# A nanobody against a Bacteroidota HD domain-containing protein

The target is an HD domain-containing protein from Bacteroidota.

Target sequence: MQLDDAGNFIIQRLKTELPGHLVYHNADHAKDVYDAAKHIAEAQGIAGEELTLLLTAAYYHDSGFLIKAEGHEEESCRIARETLPYYGYTRDEIAKICGMILATRLPQSPQNLLEEILADADLDNLGRDDFFIISERLFLESLYLGKAATKDEWNGQQINFMENHRYFTKSAINLRQAKKDANLGRIKVQV

Starting nanobody, numbered sequentially rather than by an antibody scheme: EVQLVESGGGLVQAGGSLRLFCAASGFTVSDYLMAWLRQAPGKRREWVALIIKAGDTDYADSVKDRFTISRDNAKNTVSLQMNSLKPEDTAIYFCARVSSGEKPLWGQGTQVTVSS

The predicted pose of the binder on its target:
Amino acid sequence: MQLDDAGNFIIQRLKTELPGHLVYHNADHAKDVYDAAKHIAEAQGIAGEELTLLLTAAYYHDSGFLIKAEGHEEESCRIARETLPYYGYTRDEIAKICGMILATRLPQSPQNLLEEILADADLDNLGRDDFFIISERLFLESLYLGKAATKDEWNGQQINFMENHRYFTKSAINLRQAKKDANLGRIKVQV
Amino acid sequence: EVQLVESGGGLVQAGGSLRLFCAASGFTVSDYLMAWLRQAPGKRREWVALIIKAGDTDYADSVKDRFTISRDNAKNTVSLQMNSLKPEDTAIYFCARVSSGEKPLWGQGTQVTVSS
């Protein structure tokens, strides 16, 4: 498994080929999720081949946005199946990567530890200091895609989403739950 | 039965300090996210500070390093220490309780006036 070469390939495609209105679902997000997944995985004692599978999934998880926004998780799996064999990934390894990618679909329903780690990494930003900066980018993208019309509608969607979200891994809970609670409280008191 | 009552507001010169108190009845403050907000004349209510169940705190950029939120579980109160006050801090200050799936509970507010 040639992680660095596969990662460089897909990150370069995201940088050069994504539509400009994708100010959230872009190469920077893929790198952000990679860093979060690595941190959570190391804290959970994940190493070796499993770590490589996870970090590959992090790089690829939103690559389907190269094709379409709706259903991008399945398109990400298609891109992974088409391109990862050239980087020395086996059919069984790619199947595990696709399982992790599909676990990022909302509402999240991971079935194993690697899927839980990627699911937590994908929403790591909910419990960070930069949450409101990142949330503003997602709001602007949502306006363009027709998923929200007003800030009030967006805030209601975010409250509902965050109240129904949970972190799955002990490491993500320890690291992010307190700040997620604070960020949610700020949205709720801002009328 | 369940209520929040703010106190400690008043007139203070710029550069001065004030301490606000929020007394809770009918619930335990450490079981909730508690927040301070303020509303200046002609402006929207804005968030100032919060303290979560676990005790972690957060602040609006405009008050960071000048204001400190704390709670006293024995007295069932939340307080806001306000230092280095500016005329821009003039507002009605409100205490709020935040809970899952419900609208925040608000107090009646206490006036803070900072003279130049």

Every structure and outcome here comes from computation, and none has been measured.

## The three loops and their helical partners

The first candidate changes Leu33 to Ile in the binder's CDR1, and my read is that predicted affinity probably stays where it is. Leucine only grazes the target's Asp181, Ala182 and Gly185, while isoleucine settles against Asp181 and Gly185. The two side chains are equally large and similarly hydrophobic, so moving the branch point seems to redistribute the contact without adding to it. The starting design remains the incumbent, the best design so far.

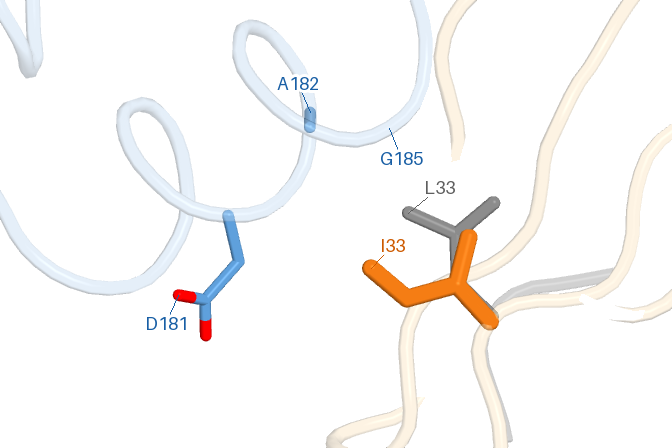
Leu33 to Ile, with the old side chain in gray, the new one in orange, and the target's Asp181, Ala182 and Gly185 in blue. The close-ups each come from a single predicted structure, whose polar contacts are dashed; only those that persist from model to model count as bonds in the text.

If Ser99 to His is engineered into CDR3, the target is predicted to find an essentially unchanged partner. Either residue hydrogen-bonds to the target's Lys188 through its own backbone, which probably explains why the side chain matters little. The binder's Glu102 gains a backbone hydrogen bond to that lysine and its Pro104 comes to rest against it, but neither brings a net benefit. Serine stays.

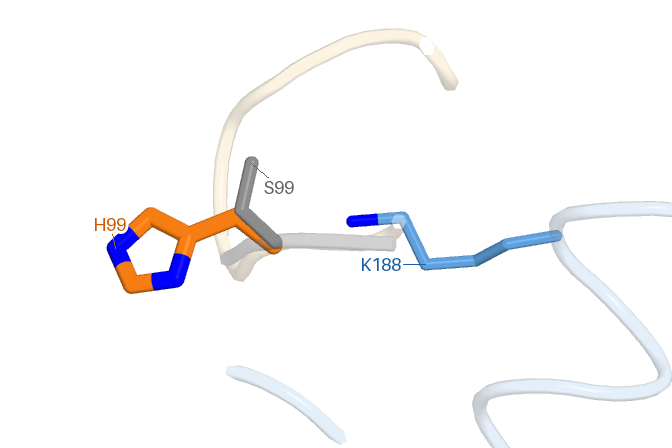
Ser99 to His, beside the target's Lys188.

Introducing Leu33 to Tyr is expected to lower binding sharply. Where leucine lies lightly over the target's Asp181, Ala182 and Gly185, the tyrosine candidate has no reliable docked arrangement, so there are no new contacts to inspect. I suspect the large, rigid ring does not fit a space suited to an aliphatic side chain.

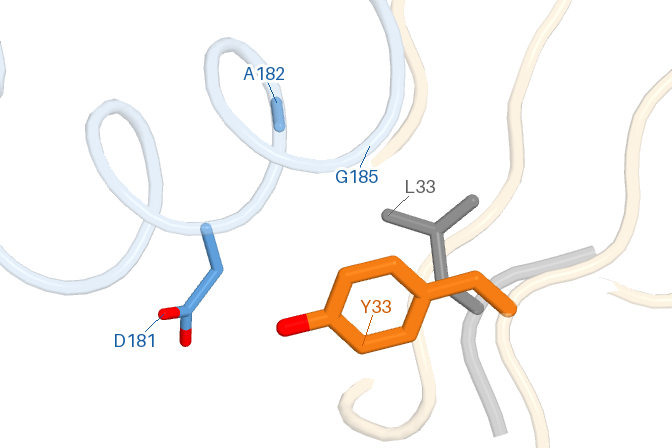
Leu33 to Tyr, with the target's Asp181, Ala182 and Gly185.

With Asp56 to Gly in CDR2, modelled binding is about the same. The aspartate just brushes the target's Ala178, and glycine keeps no consistent contact, although the backbone bond from the binder's Glu102 to the target's Lys188 turns up again. The aspartate apparently contributes little, and the incumbent stands.

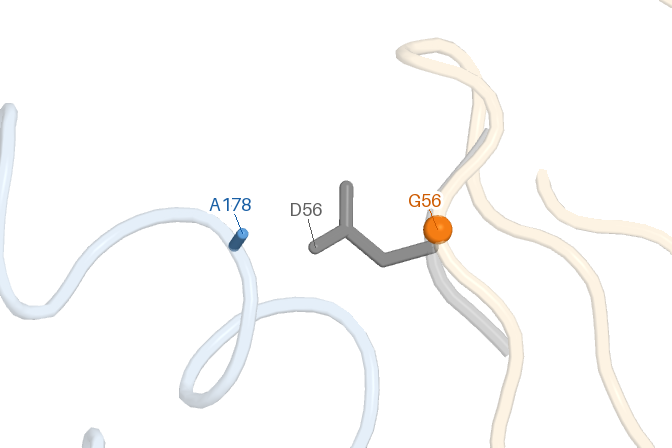
Asp56 to Gly, near the target's Ala178.

## In and around the Ala182 patch

The candidate carrying Ile52 to Phe in CDR2 shows a large predicted loss of affinity. Isoleucine sits against the target's Ala178, Asp181 and Ala182, and with phenylalanine the complex can no longer be placed with confidence. Alanines on a helix let a partner come very close, and an aromatic ring may be too bulky for that approach.

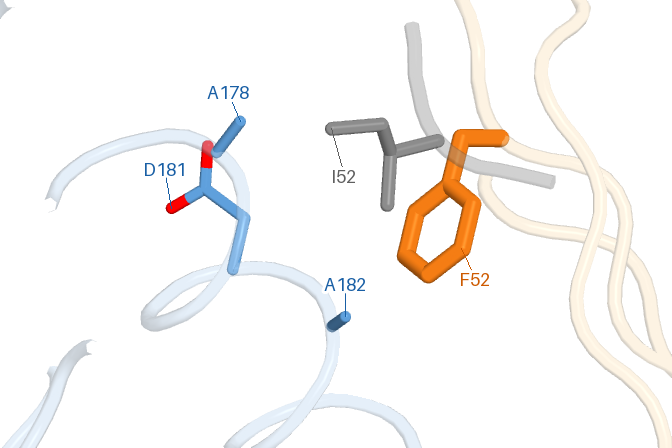
Ile52 to Phe, facing the target's Ala178, Asp181 and Ala182.

Leu50 to Trp, also in CDR2, yields a binder predicted to grip far less firmly than the incumbent. Leucine lies against the target's Ala182 and Arg186, whereas the tryptophan candidate finds no convincing way to dock. Tryptophan is hydrophobic too, so the likelier problem is size, with the indole crowding the helix.

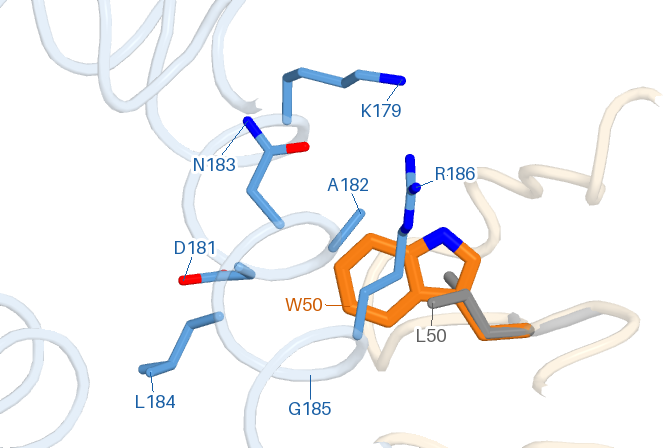
Leu50 to Trp, overlaid on the earlier design's pose, with the target's helix around Asp181, Ala182, Gly185 and Arg186.

For Asp31 to Ser in CDR1, I read the prediction as no real difference. Neither residue makes a lasting contact with the target. The substitution removes a negative charge, but apparently too far from the interface to matter, and it is not carried forward.

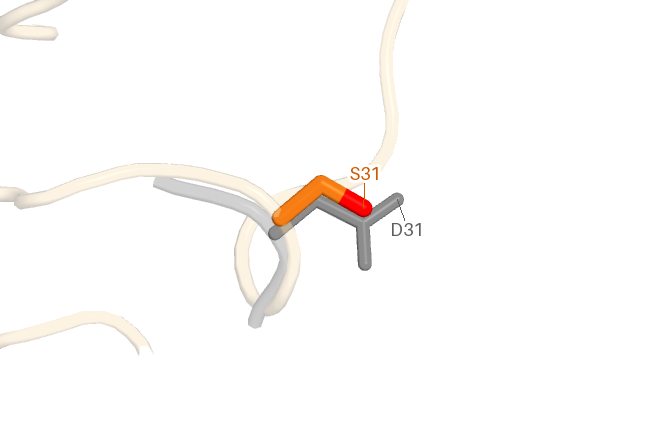
Asp31 to Ser, with no target residue close enough to draw.

Put Ser99 to Gln into CDR3, and the target should meet much the same partner, according to the prediction. The backbone hydrogen bond to the target's Lys188 survives, as it does with histidine. These polar side chains differ considerably in shape yet perform alike, which suggests that the main chain does the work. The incumbent keeps serine.

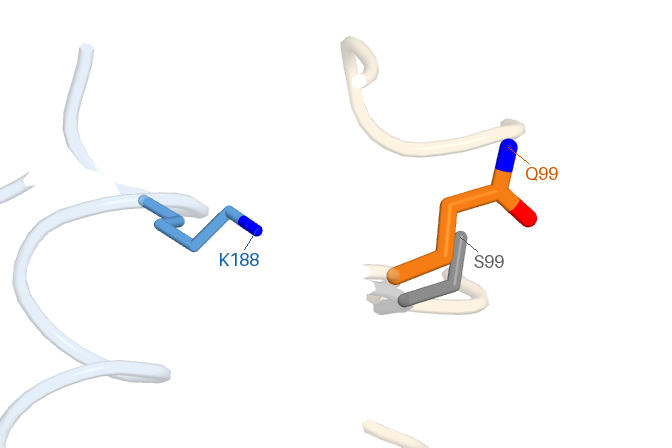
Ser99 to Gln, beside the target's Lys188.

Changing Leu33 to Ser reduces predicted binding severely. Leucine's light contact with the target's Asp181, Ala182 and Gly185 gives way to a complex with no dependable geometry. Serine can hardly be too big, so the position seems to need a certain amount of nonpolar bulk, perhaps to cover the helix or to support neighboring binder side chains.

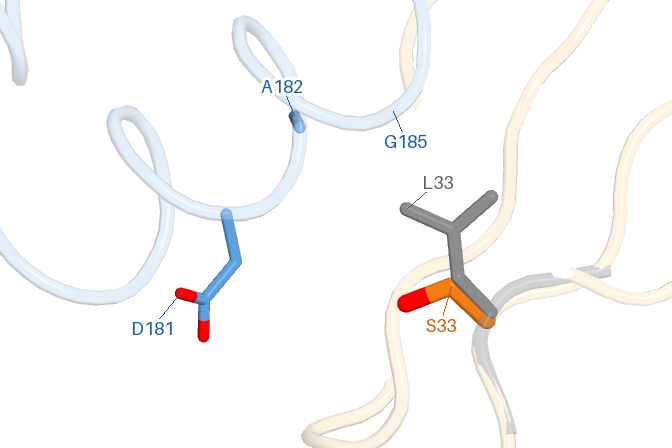
Leu33 to Ser, overlaid on the earlier design's pose, with the target's Asp181, Ala182 and Gly185.

As for Leu50 to Ser, computed binding suffers badly. Leucine's contacts with the target's Ala182 and Arg186 have no identifiable replacement, because the candidate does not dock reliably. A small polar residue would leave a gap in this packing. Taken with the tryptophan result, that points to a site that needs filling without being overfilled.

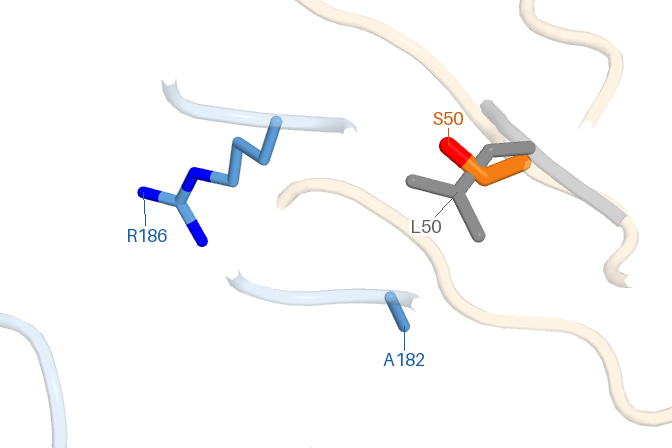
Leu50 to Ser, facing the target's Ala182 and Arg186.

Ala35 to Pro, at the end of CDR1, gives a steep drop in predicted affinity. Alanine makes only a glancing contact with the target's Val189, yet the proline candidate has no trustworthy bound structure. So small a contact hardly explains the loss. Proline lacks an amide hydrogen and restricts the backbone, so it may disturb the nanobody's own β-strand.

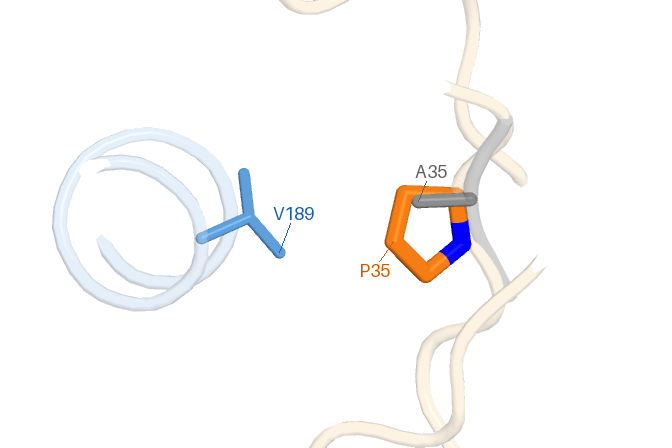
Ala35 to Pro, near the target's Val189.

Leu33 to Glu produces a binder whose modelled hold is much weaker than the incumbent's. Once more, leucine's faint contact with the target's Asp181, Ala182 and Gly185 is replaced by an uncertain placement. A carboxylate beside Asp181 could be repelled, but tyrosine and serine fare as poorly without a charge. The broader inference is that position 33 needs a medium-sized aliphatic residue. The starting design is still the incumbent.

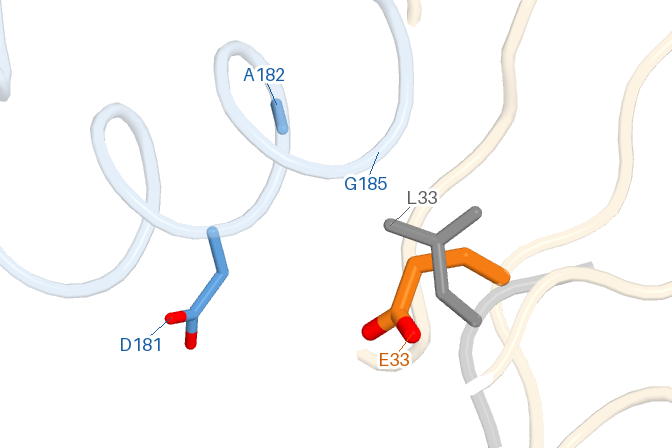
Leu33 to Glu, with the target's Asp181, Ala182 and Gly185.

## CDR2 along the helix from Ala178 to Arg186

My reading of Asp56 to Asn is a probable gain in predicted affinity. Both residues only skim the target's Ala178, so the contacts do not explain it. Losing the negative charge cannot be the whole answer, since glycine does that with no benefit. Possibly a neutral side chain that keeps aspartate's shape suits this edge of the interface. The Asn56 candidate becomes the incumbent.

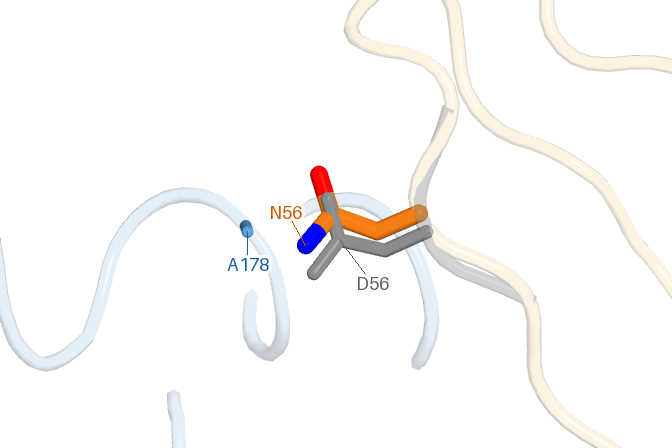
Asp56 to Asn, near the target's Ala178.

With Asp58 to Phe built into that incumbent's CDR2, the target is expected to find a tighter partner. Aspartate forms a salt bridge with the target's Lys179. Phenylalanine gives that up and lies across Ala178, Lys179 and Ala182, while the binder's Pro104 gains contact with the target's Val189. An exposed salt bridge often earns little because water competes for both charges, and covering alanine methyls and the lysine's hydrocarbon stem plausibly earns more. The incumbent now carries Asn56 and Phe58.

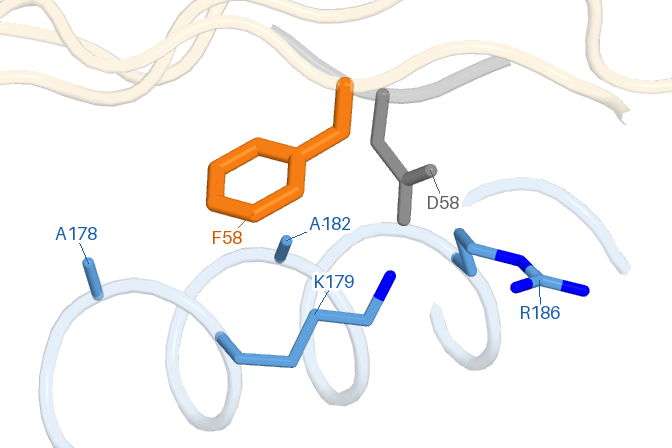
Asp58 to Phe, with the target's Ala178, Lys179, Ala182 and Arg186.

Introducing Leu50 to Ile leaves predicted binding roughly intact. Leucine touches the target's Ala182 and Arg186, and isoleucine keeps only Arg186. Elsewhere the binder's Pro104 meets the target's Lys188, while the hydrogen bond that the incumbent's Ser100 makes to the target's Glu163 disappears. These shifts seem to balance, consistent with a site that accepts aliphatic residues of this size. Leucine is retained.

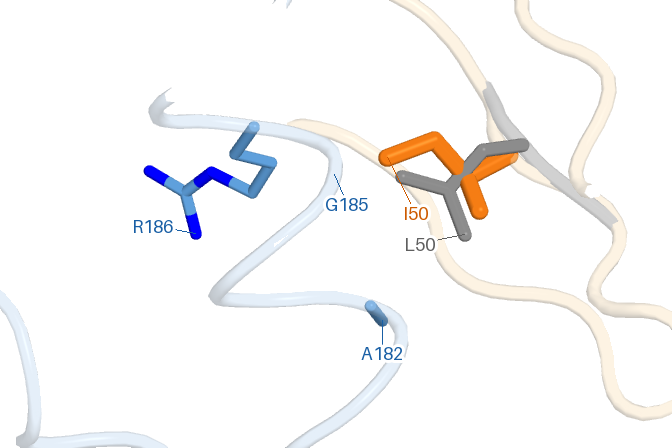
Leu50 to Ile, with the target's Ala182, Gly185 and Arg186.

In the case of Ile52 to Tyr, modelled binding falls a long way. Isoleucine nestles against the target's Ala178, Asp181 and Ala182, but the tyrosine candidate settles into no credible complex. Phenylalanine behaves the same way, so the ring is a likelier cause than the hydroxyl. An aromatic that suits position 58 need not suit another position on the same patch.

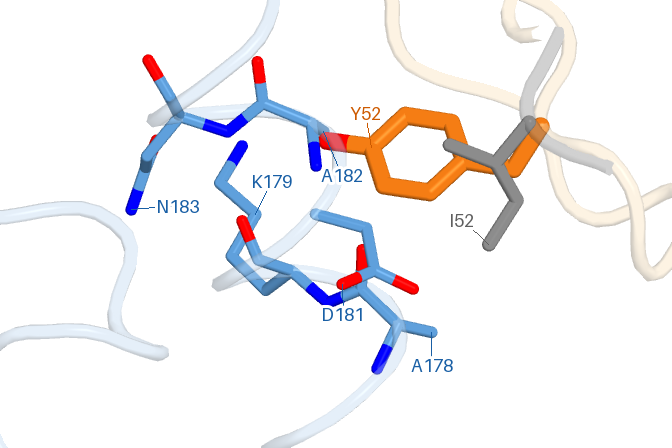
Ile52 to Tyr, overlaid on the earlier design's pose, with the target's Ala178, Lys179, Asp181, Ala182 and Asn183.

The Phe58 to Arg candidate registers a heavy loss in predicted affinity. The ring that covers the target's Ala178, Lys179 and Ala182 is gone, and no well-defined docking takes its place. Arginine would also bring a positive charge close to Lys179. That may be why aspartate is workable here and arginine is not, while a nonpolar ring does best. Phe58 stays.

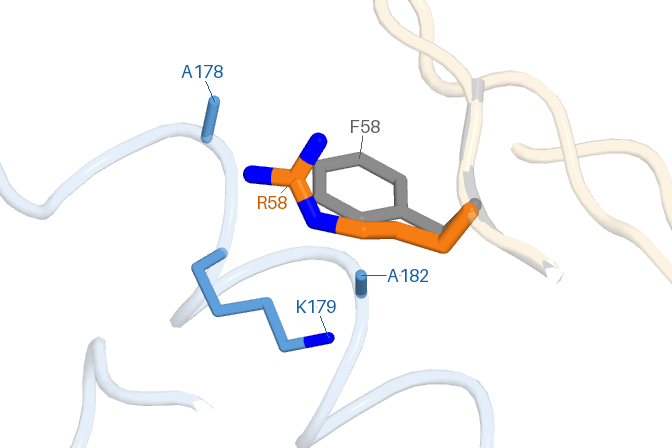
Phe58 to Arg, overlaid on the earlier design's pose, with the target's Ala178, Lys179 and Ala182.

## CDR3 at Glu163

Ser100 to Lys in CDR3 gives a binder computed to hold the target more firmly than the incumbent does. Serine hydrogen-bonds to the target's Glu163, whereas lysine bonds to that residue's backbone and also lies against it. The opposite charges may help, but no salt bridge is modelled, so I would look to the longer side chain's added contact. The binder's Glu102 also gains its backbone bond to the target's Lys188, though that bond brought no improvement in earlier candidates. Lys100 is carried forward.

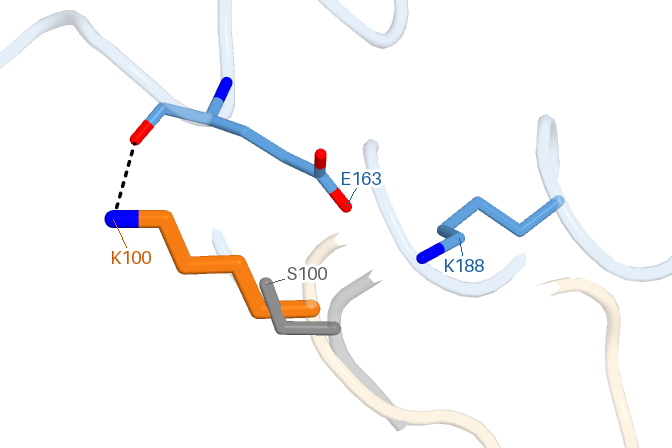
Ser100 to Lys, with the target's Glu163 and Lys188.

## The whole interface

The best design combines Asp56 to Asn, Asp58 to Phe and Ser100 to Lys. It is predicted to bind far better than the starting nanobody, and its interface is modelled with confidence.

Final sequence: EVQLVESGGGLVQAGGSLRLFCAASGFTVSDYLMAWLRQAPGKRREWVALIIKAGNTFYADSVKDRFTISRDNAKNTVSLQMNSLKPEDTAIYFCARVSKGEKPLWGQGTQVTVSS

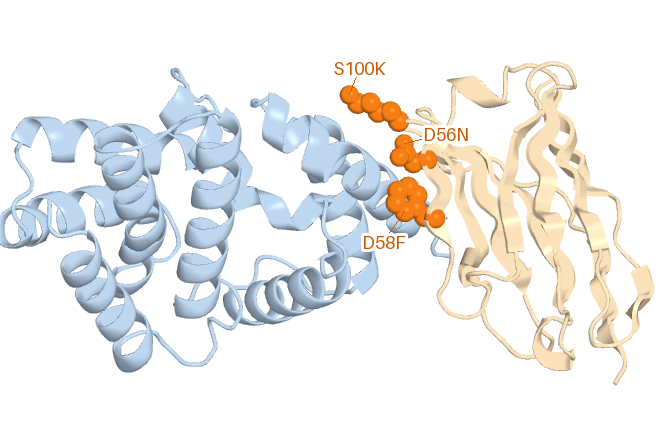
The final complex, with the target in pale blue, the binder in pale orange, and the side chains that differ from the start as orange spheres.

The predictions favor close nonpolar packing along the target's helix from Ala178 to Val189. The binder's Leu33 meets Gly185, its Leu50 meets Ala182, and its Ile52 meets Ala178, Asp181 and Ala182. These positions appear to need medium-sized aliphatic side chains, with leucine or isoleucine acceptable at 33 and 50. At binder position 58, phenylalanine over Ala178, Lys179 and Ala182 is preferred to a salt bridge, and at 56 the preference is for asparagine beside Ala178.

Further along, the binder's framework residues Leu37 and Trp106 contact the target's Val189, and its Trp47 contacts Arg186. In CDR3, Val98 rests on the target's Lys188, and Pro104 on both Lys188 and Val189. None of these binder residues is varied, so their alternatives remain unknown. CDR3 also uses its backbone, bonding from Ser99 and Glu102 to the target's Lys188 and from Gly101 to its Glu163. Position 99 accepts each polar side chain tried, while position 100 does better with lysine reaching along Glu163.

In the binder, the predictions argue against aromatics at 33, 50 and 52, serine at 33 or 50, glutamate at 33, proline at 35 and arginine at 58. They favor keeping the aliphatic center as it is and adding contact around its edges.